A tryptophan, the largest of the amino acids, sits in a loop at the binding site of this target, an OmpR family response regulator from Streptomyces. Around it are helical and loop residues that offer a mixture of hydrophobic, polar and charged side chains. The binder is a nanobody, numbered sequentially along its chain, with three variable loops, CDR1 to CDR3.

Target sequence: MLVVGDLALDEENRRARRGGVWIRLTATEFELLRFLMRNPGRVLSKAQILDRVWNYDVSRRVNLVEIYISYVRRKIDTGGEPLIHTRRGAGYVFKPGESVIPAFRSPKADEGPDTD

Starting nanobody: QVQLVESGGGLVQAGGSLRLSCAASGSIFIVLEMGWYRQAPGKQREVVATSTIEGTTDYADSVKGRFTISRDNDKNTVDLQMNNLKPEDTADYYCRAFIDSEDRPLRDYWGQGTQVTVSS

Structure prediction before any mutation:
């Protein structure tokens, strides 16, 4: 089990656990989440994520990183505070317990508190 | 198991129209891209038109203005409306889809193809 903050990742069964609730992941969602959790506190660029998670040729046709970040967020945020944070212009970071300064918030339907 | 099923091919006179349809079925999580490719005898397979889940479309120069790709994300179908058909459009037409399924990583799937013949 890979554990970062209150999220645990079962690498054999491609699922996560948070707050006593199991969360099923697709293979791609699992690889993305694992990469982020293996680099806690480190900002990972879209290019780093594309290179690690996807074949470069297929990634040219759609905005894969933004799409799958959104899917993973919707799945893991049901049990607590947001864990994946956007750093505009730089990428994404997995950082449990980050207290976001409440000066400016995006009222997004799926990730309201996650703004840079 | 994911499958792609094409329909709508046939014989048509030059200047005529055909509508091709492709449906993706099986244990599908999401279909990120769907499109049409074609292969004429003795030629390499070439892209005709593609459509992403985000709504971005792309067309080969030879079909722009004559062909229209449309996609139904709820049914996981893609259609190709082919108007003003020319003899050079004669080919086997193949559906391709870029799919994330419950049990498999993201990958491309291909249909078996449908023949389009345009007579002069």
């Amino acid at each position: 089990m890979l554990v970062v903050g209150d999220l645990a990742l079962d690498e054999e069964n491609r699922r996560a656990r948070r707050g006593g609730v199991w969360i099923r992941l697709t293979a791609t969602e699992f690889e993305l989440l694992r990469f982020l959790m293996r680099n806690p506190g480190r900002v990972l660029s879209k290019a780093q994520i594309l290179d690690r998670v996807w074949n470069y040729d297929v990634s040219r046709r759609v905005n894969l990183v933004e799409i799958y970040i959104s899917y993973v967020r919707r799945k893991i945020d049901t049990g607590g505070e947001p864990l994946i944070h956007t750093r505009r212009g730089a990428g994404y970071v997995f950082k449990p317990g980050e207290s976001v300064i409440p000066a400016f918030r995006s009222p997004k339907a799926d990730e309201g508190p996650d703004t840079d | 198991q994911v499958q792609l099923v094409e329909s709508g091919g046939g014989l048509v006179q030059a200047g005529g129209s055909l509508r091709l349809s492709c449906a993706a079925s099986g244990s599908i999580f999401i279909v990120l891209e769907m499109g049409w490719y074609r292969q004429a005898p003795g030629k390499q397979r070439e892209v005709v038109a593609t459509s992403t889940i985000e709504g971005t479309t792309d067309y080969a120069d030879s079909v722009k203005g004559r062909f229209t790709i449309s996609r139904d994300n709820d049914k996981n179908t893609v259609d190709l409306q082919m108007n003003n058909l020319k003899p050079e459009d004669t080919a086997d037409y193949y559906c391709r889809a870029f799919i994330d399924s419950e049990d498999r990583p993201l990958r491309d799937y291909w249909g078996q193809g449908t023949q389009v013949t345009v007579s002069s």

All structures and binding changes here are computed from modelled interfaces rather than measured.

At the start, the nanobody's CDR1 rests F29 on target T26, I30 on Y71, and L32 on I67 and Y68. In CDR2, T52 meets target V62 and E54 meets I67. In CDR3, D100 hydrogen-bonds to target T26 and Y68, E102 pairs with R24, and L106 lies against the tryptophan, W54. Each trial makes substitutions in the parent, the best nanobody so far.

## Trial 1: E54D

The E54D variant is likely to bind the target less avidly than the parent. In CDR2, E54 lies against target I67, whereas the variant cannot be placed reliably. Aspartate keeps the charge but is a methylene shorter, so reach may be what matters here. The parent stays.

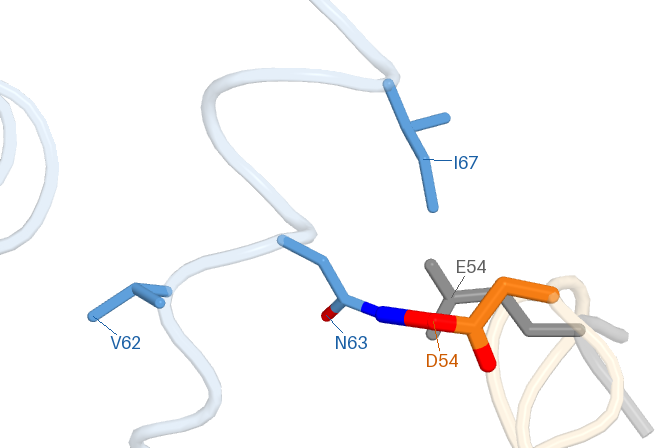
E54D near target V62, N63 and I67, with the old side chain gray, the new one orange and target residues blue. In every panel, a dashed line is a polar contact in that particular model; the text follows the consensus of the predictions, so the two can differ.

## Trial 2: D100G

In the model, D100G reduces binding, and it is not kept. The parent's CDR3 aspartate hydrogen-bonds to target T26 and Y68. Glycine has no side chain to accept those bonds and makes the backbone more flexible, either of which could explain why no dependable complex emerges.

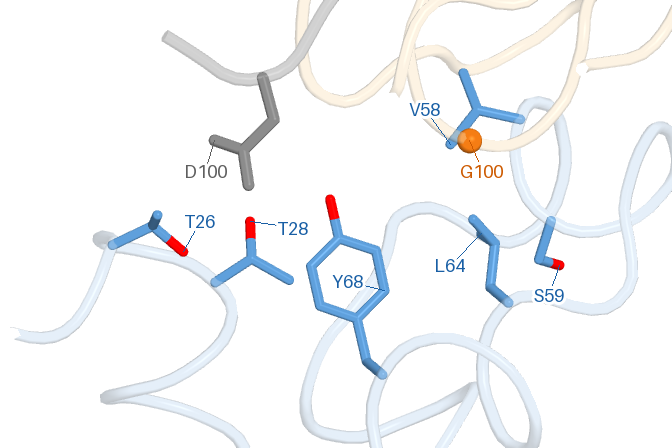
D100G, laid onto the parent's pose, with target T26, T28, L64 and Y68.

## Trial 3: F29M, E33F and D103N

With F29M, E33F and D103N, the target is expected to be held more tightly. In CDR1, M29 only grazes target T26, where phenylalanine packed, and F33 gives up the glutamate's faint contact with R61. Position 103 in CDR3 has no lasting contact before or after.

The gains appear nearby: binder I28 now meets target R24, and I30 meets T26 and E29, although L32 leaves I67. CDR1 may be seated better, but no single substitution can take the credit. This variant becomes the parent.

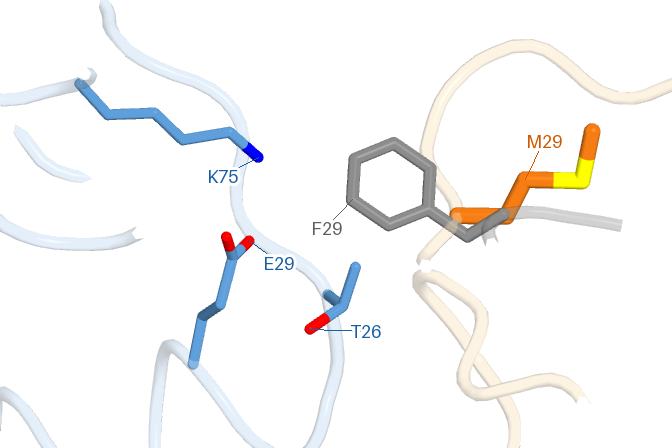
F29M with target T26, E29 and K75.

## Trial 4: I30T and L32Y

Together, I30T and L32Y are predicted to destabilize the complex greatly. In the parent's CDR1, I30 fits against target T26, E29, Y68 and Y71, and L32 against L64 and Y68. Threonine is smaller and more polar than isoleucine, while tyrosine is bulkier than leucine. Either could spoil this largely hydrophobic fit. The variant has no trustworthy binding arrangement and is dropped.

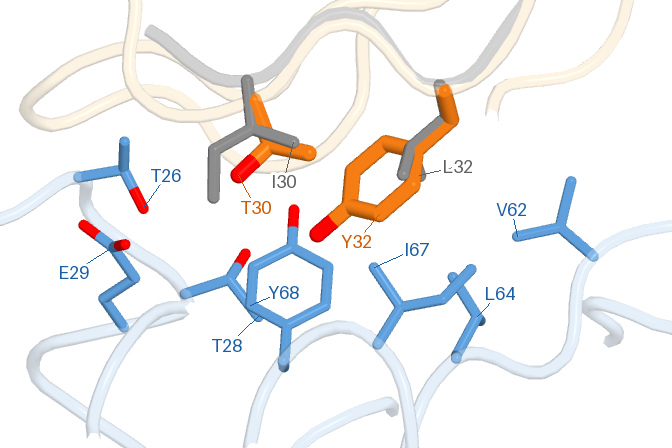
I30T and L32Y, laid onto the parent's pose, with target T26, E29, L64, I67 and Y68.

## Trial 5: S27R and I28L

The variant with S27R and I28L is likely to bind about as well as the parent, which is retained. In CDR1, R27 brings a positive charge close to target R24, which serine only brushed. L28 keeps the isoleucine's contacts with R24 and L25 but not T26, and binder E54 gains one with target N63. This edge of the interface appears tolerant, though small gains and losses may cancel.

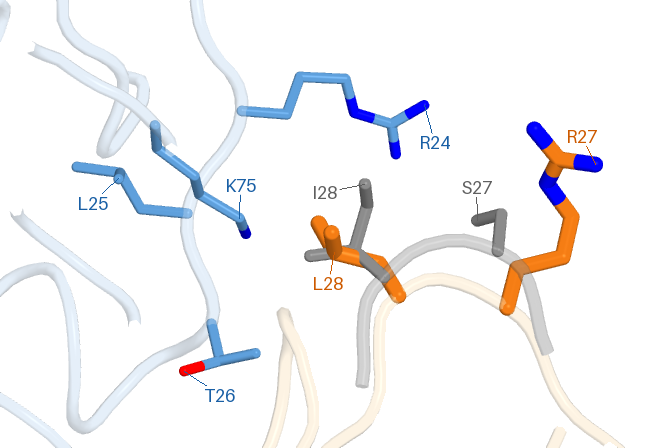
S27R and I28L with target R24, L25, T26 and K75.

## Trial 6: E54Y and E102S

The computed effect of E54Y with E102S is to reduce binding sharply. A large ring replaces the CDR2 glutamate beside target I67, and a short, neutral serine replaces the CDR3 glutamate that forms a salt bridge with R24. The variant's position on the target is uncertain, so crowding and lost charge pairing remain alternative explanations. Neither substitution is kept.

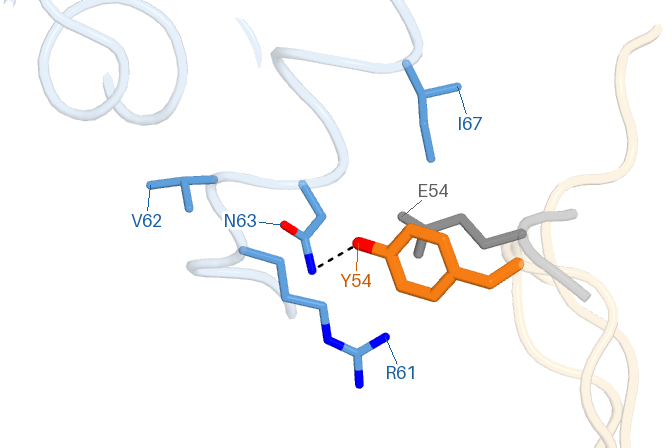
E54Y with target R61, V62, N63 and I67.

## Trial 7: I30L

Should I30L be adopted, the target is predicted to be held more weakly, so isoleucine stays. Leucine still reaches target Y68 and Y71 but loses T26 and E29. Binder I28, L32 and E54 also lose contacts, and new ones from M29, P105 and L106 apparently fail to compensate. The two side chains are isomers, which points to shape: isoleucine branches nearer the backbone and seems to fill this space better.

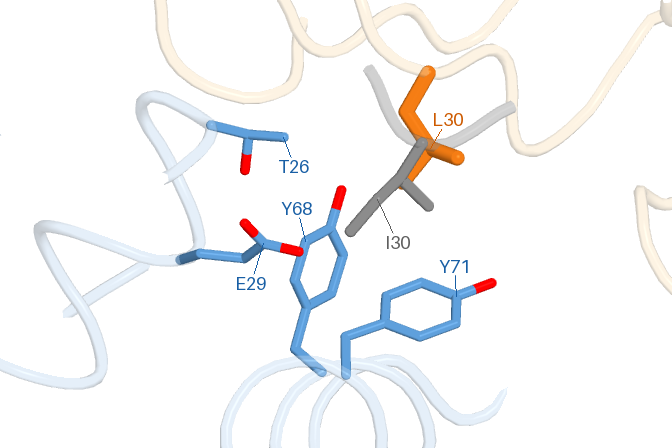
I30L with target T26, E29, Y68 and Y71.

## Trial 8: S27Y, I53L and E102I

The modelled outcome of S27Y, I53L and E102I is a much less stable complex, and the parent stands. The substitutions add bulk in CDR1 near target R24, reshape the CDR2 side chain lying on Y71, and remove the CDR3 charge that pairs with R24. No reliable placement results. Loss of E102 is shared with trial 6, making it a suspect, though not an isolated cause.

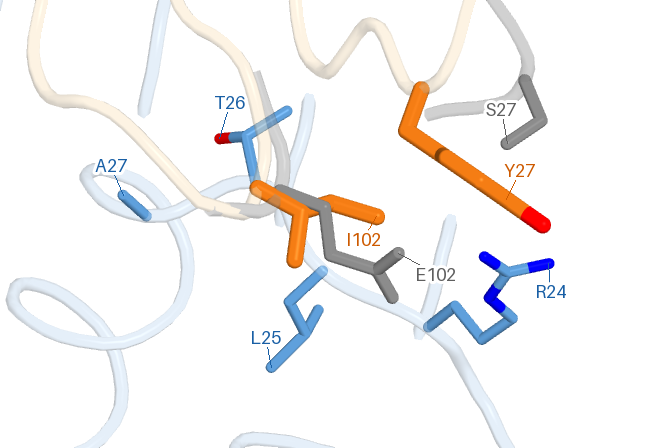
E102I and S27Y, laid onto the parent's pose, with target R24, L25, T26 and A27.

## Trial 9: I28A, E54L and F98Q

The variant carrying I28A, E54L and F98Q is likely to bind about as avidly as the parent, and does not replace it. In CDR1, A28 only skims target R24 and T26, giving up the isoleucine's closer packing. In CDR2, L54 retains target I67 and adds N63. In CDR3, Q98 lightly touches target V58, where phenylalanine had no persistent partner.

Position 54 evidently can do without a charge in this combination. Leucine's nonpolar surface may stand in for the methylenes of glutamate, and may also offset a loss at position 28.

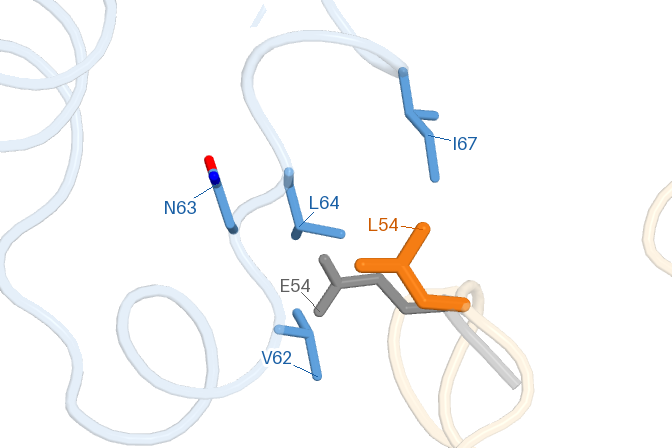
E54L, with the parent laid onto the new pose, beside target V62, N63, L64 and I67.

## Trial 10: I28H and D100N

What I28H and D100N do, in the model, is cut binding severely. Histidine puts a polar ring where CDR1 lies along target R24, L25 and T26. In this parent, D100 hydrogen-bonds to target T26, T28 and Y68 and to the backbone of T28, near the start of a helix, where negative charge is generally favorable. Asparagine is neutral and swaps an acceptor oxygen for a donor group. That may be why no convincing complex forms, although histidine could contribute. Both are discarded.

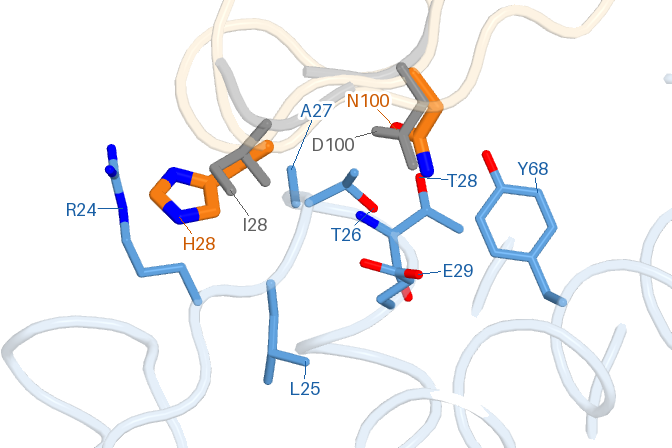
D100N and I28H, laid onto the parent's pose, with target R24, L25, T26, T28 and Y68.

## Trial 11: M29Y, S101T and E102A

With M29Y, S101T and E102A, the expected hold on the target is far weaker, and the parent is unchanged. Tyrosine enlarges a CDR1 residue that hardly meets target T26. Threonine adds a branch where the CDR3 backbone hydrogen-bonds to that of target A27, and alanine cannot pair with R24. The variant cannot be positioned with confidence, as with the earlier combinations lacking E102.

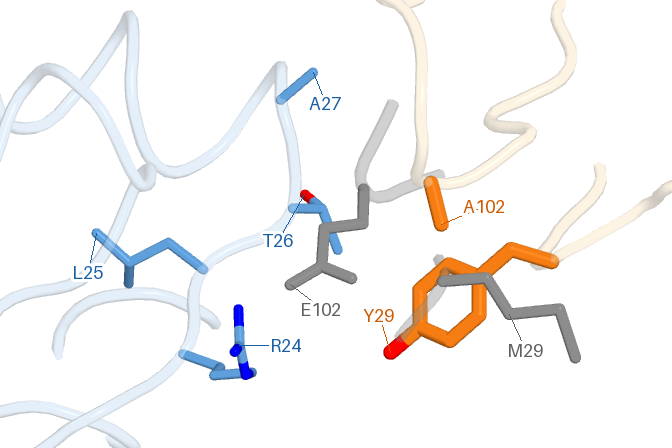
E102A and M29Y with target R24, L25, T26 and A27.

## Trial 12: R104K

R104K is predicted to stabilize the complex with the target, and it is carried forward. Arginine and lysine at this CDR3 position are both positively charged, and both make only glancing contact with target A27. The contacts do not explain the gain.

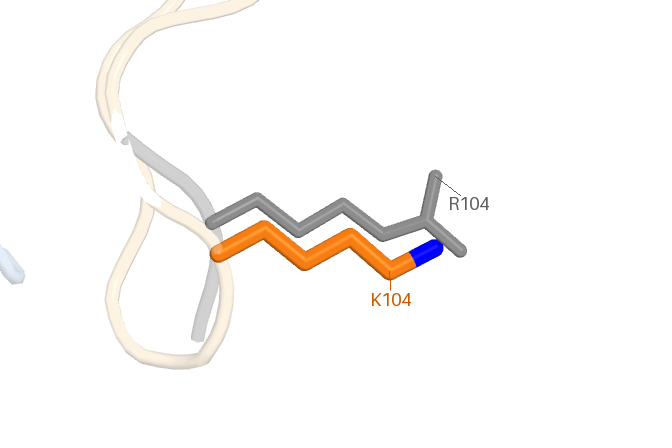
R104K, with no target residue close enough to be drawn.

## Trial 13: N103T

The N103T variant is likely to bind far less avidly than the parent and is set aside. Asparagine has no regular target partner, and threonine merely grazes A27. Yet binder I28 loses target T26, and I30 loses E29 and Y68, while L32, P105 and L106 gain contacts. Asparagine readily adopts turn conformations that are difficult for branched threonine, so a change in CDR3 shape may be shifting the whole interface.

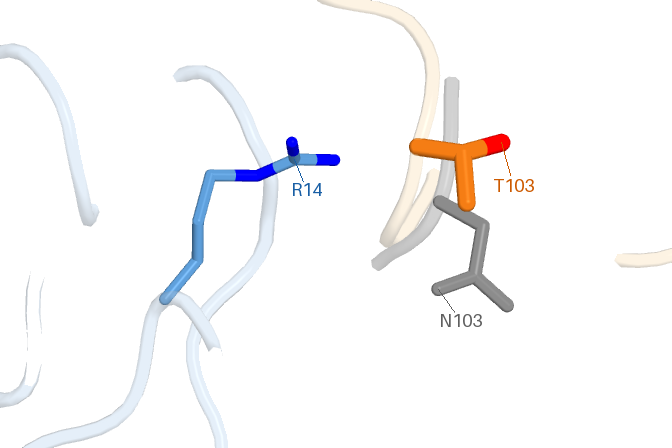
N103T with target R14.

## Trial 14: M29F and L32I

By the calculation, M29F and L32I leave binding much as it was, and the parent is kept. Both lie in CDR1. Phenylalanine, like methionine, scarcely reaches target T26, while I32 preserves the contacts with L64 and Y68 and adds V62. Binder S27 gains a hydrogen bond to target R24, and I53 gains contact with I67. Additional contacts need not improve a predicted interface.

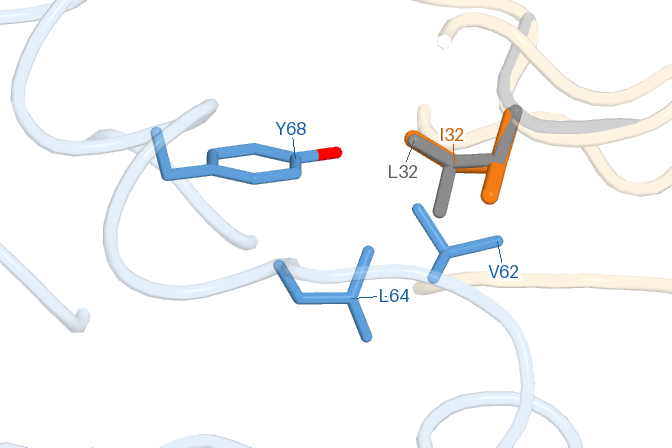
L32I with target V62, L64 and Y68.

## Trial 15: M29Y, F33M and L106M

Should M29Y, F33M and L106M be adopted, the target is expected to be held much more weakly, so they are not retained. Each gains contacts locally. In CDR1, Y29 rests on target T26 and hydrogen-bonds to E29, and M33 meets V58, R61 and V62. In CDR3, M106 extends beyond the leucine's partner, target V58, to W54, Y56 and L64, with a backbone hydrogen bond to Y56.

Meanwhile, binder I28 loses target R24 and T26, and I30 loses T26. The new contacts may come at the expense of a better seating of CDR1.

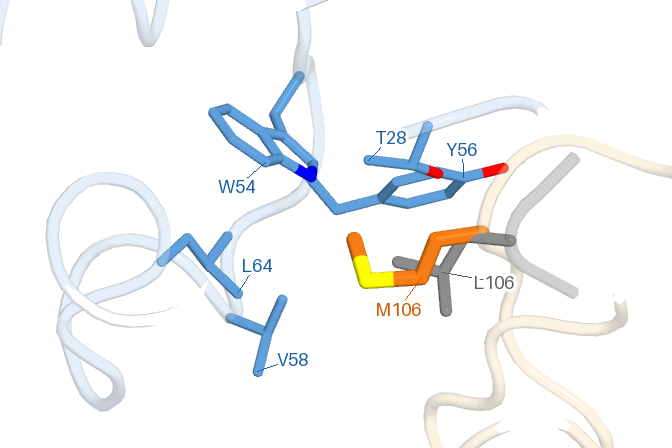
L106M with target T28, W54, Y56, V58 and L64.

## Trial 16: I30V, D100S and S101Y

The predicted outcome of I30V, D100S and S101Y is a strongly destabilized complex, and all are dropped. Valine shortens the CDR1 side chain fitted against target T26, E29, Y68 and Y71. Serine removes the CDR3 carboxylate, whose bonds in this parent also reach the backbone of target A27, and tyrosine adds bulk next door. With no credible binding arrangement, their effects cannot be separated.

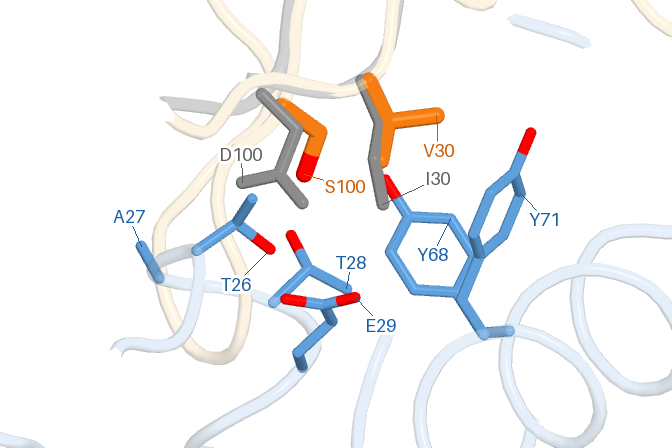
D100S and I30V, laid onto the parent's pose, with target T26, A27, T28, E29, Y68 and Y71.

## Trial 17: D58N and N103T

The variant with D58N and N103T is likely to bind much less avidly than the parent, which remains in place. In CDR2, N58 loses the aspartate's salt bridge with target R61, while T103 in CDR3 again just brushes A27. Since N103T alone produces a large predicted loss, this trial cannot establish what the salt bridge is worth.

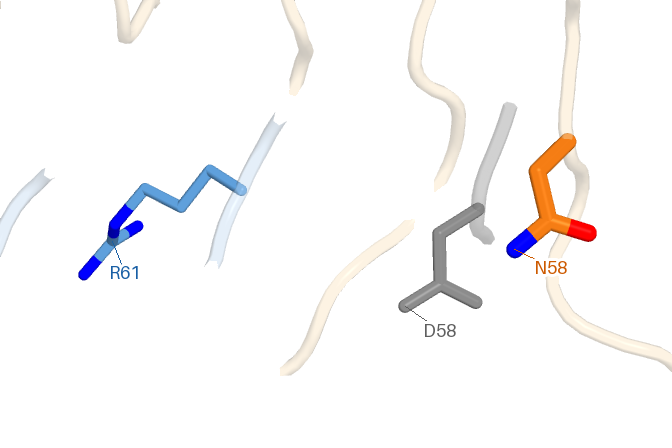
D58N with target R61.

## Trial 18: M29F and F33E

The computed effect of M29F and F33E is to boost binding, and both are carried forward. Position 29 remains in marginal contact with target T26, but E33 forms a salt bridge with R61, which phenylalanine only skirted. That pairing is a plausible source of the gain, although F33E is not tested alone. The same glutamate hardly engages R61 in the starting design, so its value seems to depend on the surrounding sequence.

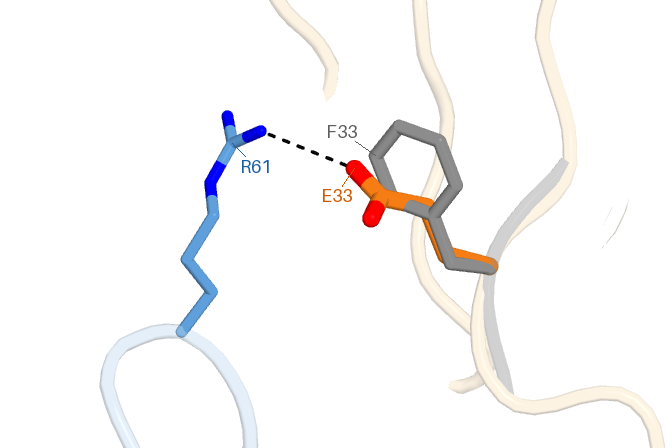
F33E with target R61.

## What the target wants

The variant from trial 18 is the best overall, with a confidently modelled interface and predicted binding far stronger than at the start.

Final nanobody: QVQLVESGGGLVQAGGSLRLSCAASGSIFIVLEMGWYRQAPGKQREVVATSTIEGTTDYADSVKGRFTISRDNDKNTVDLQMNNLKPEDTADYYCRAFIDSENKPLRDYWGQGTQVTVSS

Positions 29 and 33 have returned to their original residues, leaving only D103N and R104K. Neither residue packs against the target, which suggests that they act through the conformation or charge of CDR3.

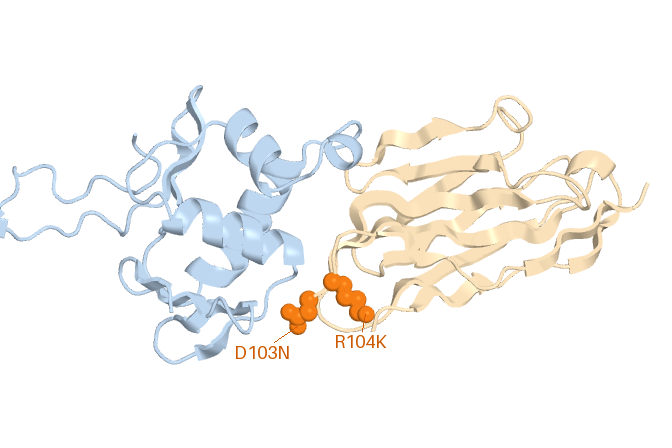
The final complex, with the target pale blue, the nanobody pale orange and side chains that differ from the start as orange spheres.

The predictions favor an aspartate at binder position 100, bonded to target T26, T28, Y68 and the backbone of A27 and T28, with S101 pairing backbone to backbone with A27. Beside this polar center they favor aliphatic side chains: isoleucine at 30 against target T26, E29, Y68 and Y71, leucine or isoleucine at 32 against L64 and Y68, and I53 against I67 and Y71. Position 54 appears to suit glutamate or leucine beside target I67, and position 28 tolerates leucine or alanine in the combinations tried.

They also favor glutamates at binder positions 102 and 33, facing target R24 and R61, though that evidence comes from combined substitutions. N103 and K104 are worth preserving despite their lack of close contact. The changes to avoid, on these predictions, are replacing D100, reshaping I30, shortening E54 to aspartate, placing threonine at 103, and adding peripheral contacts that draw CDR1 away from target T26.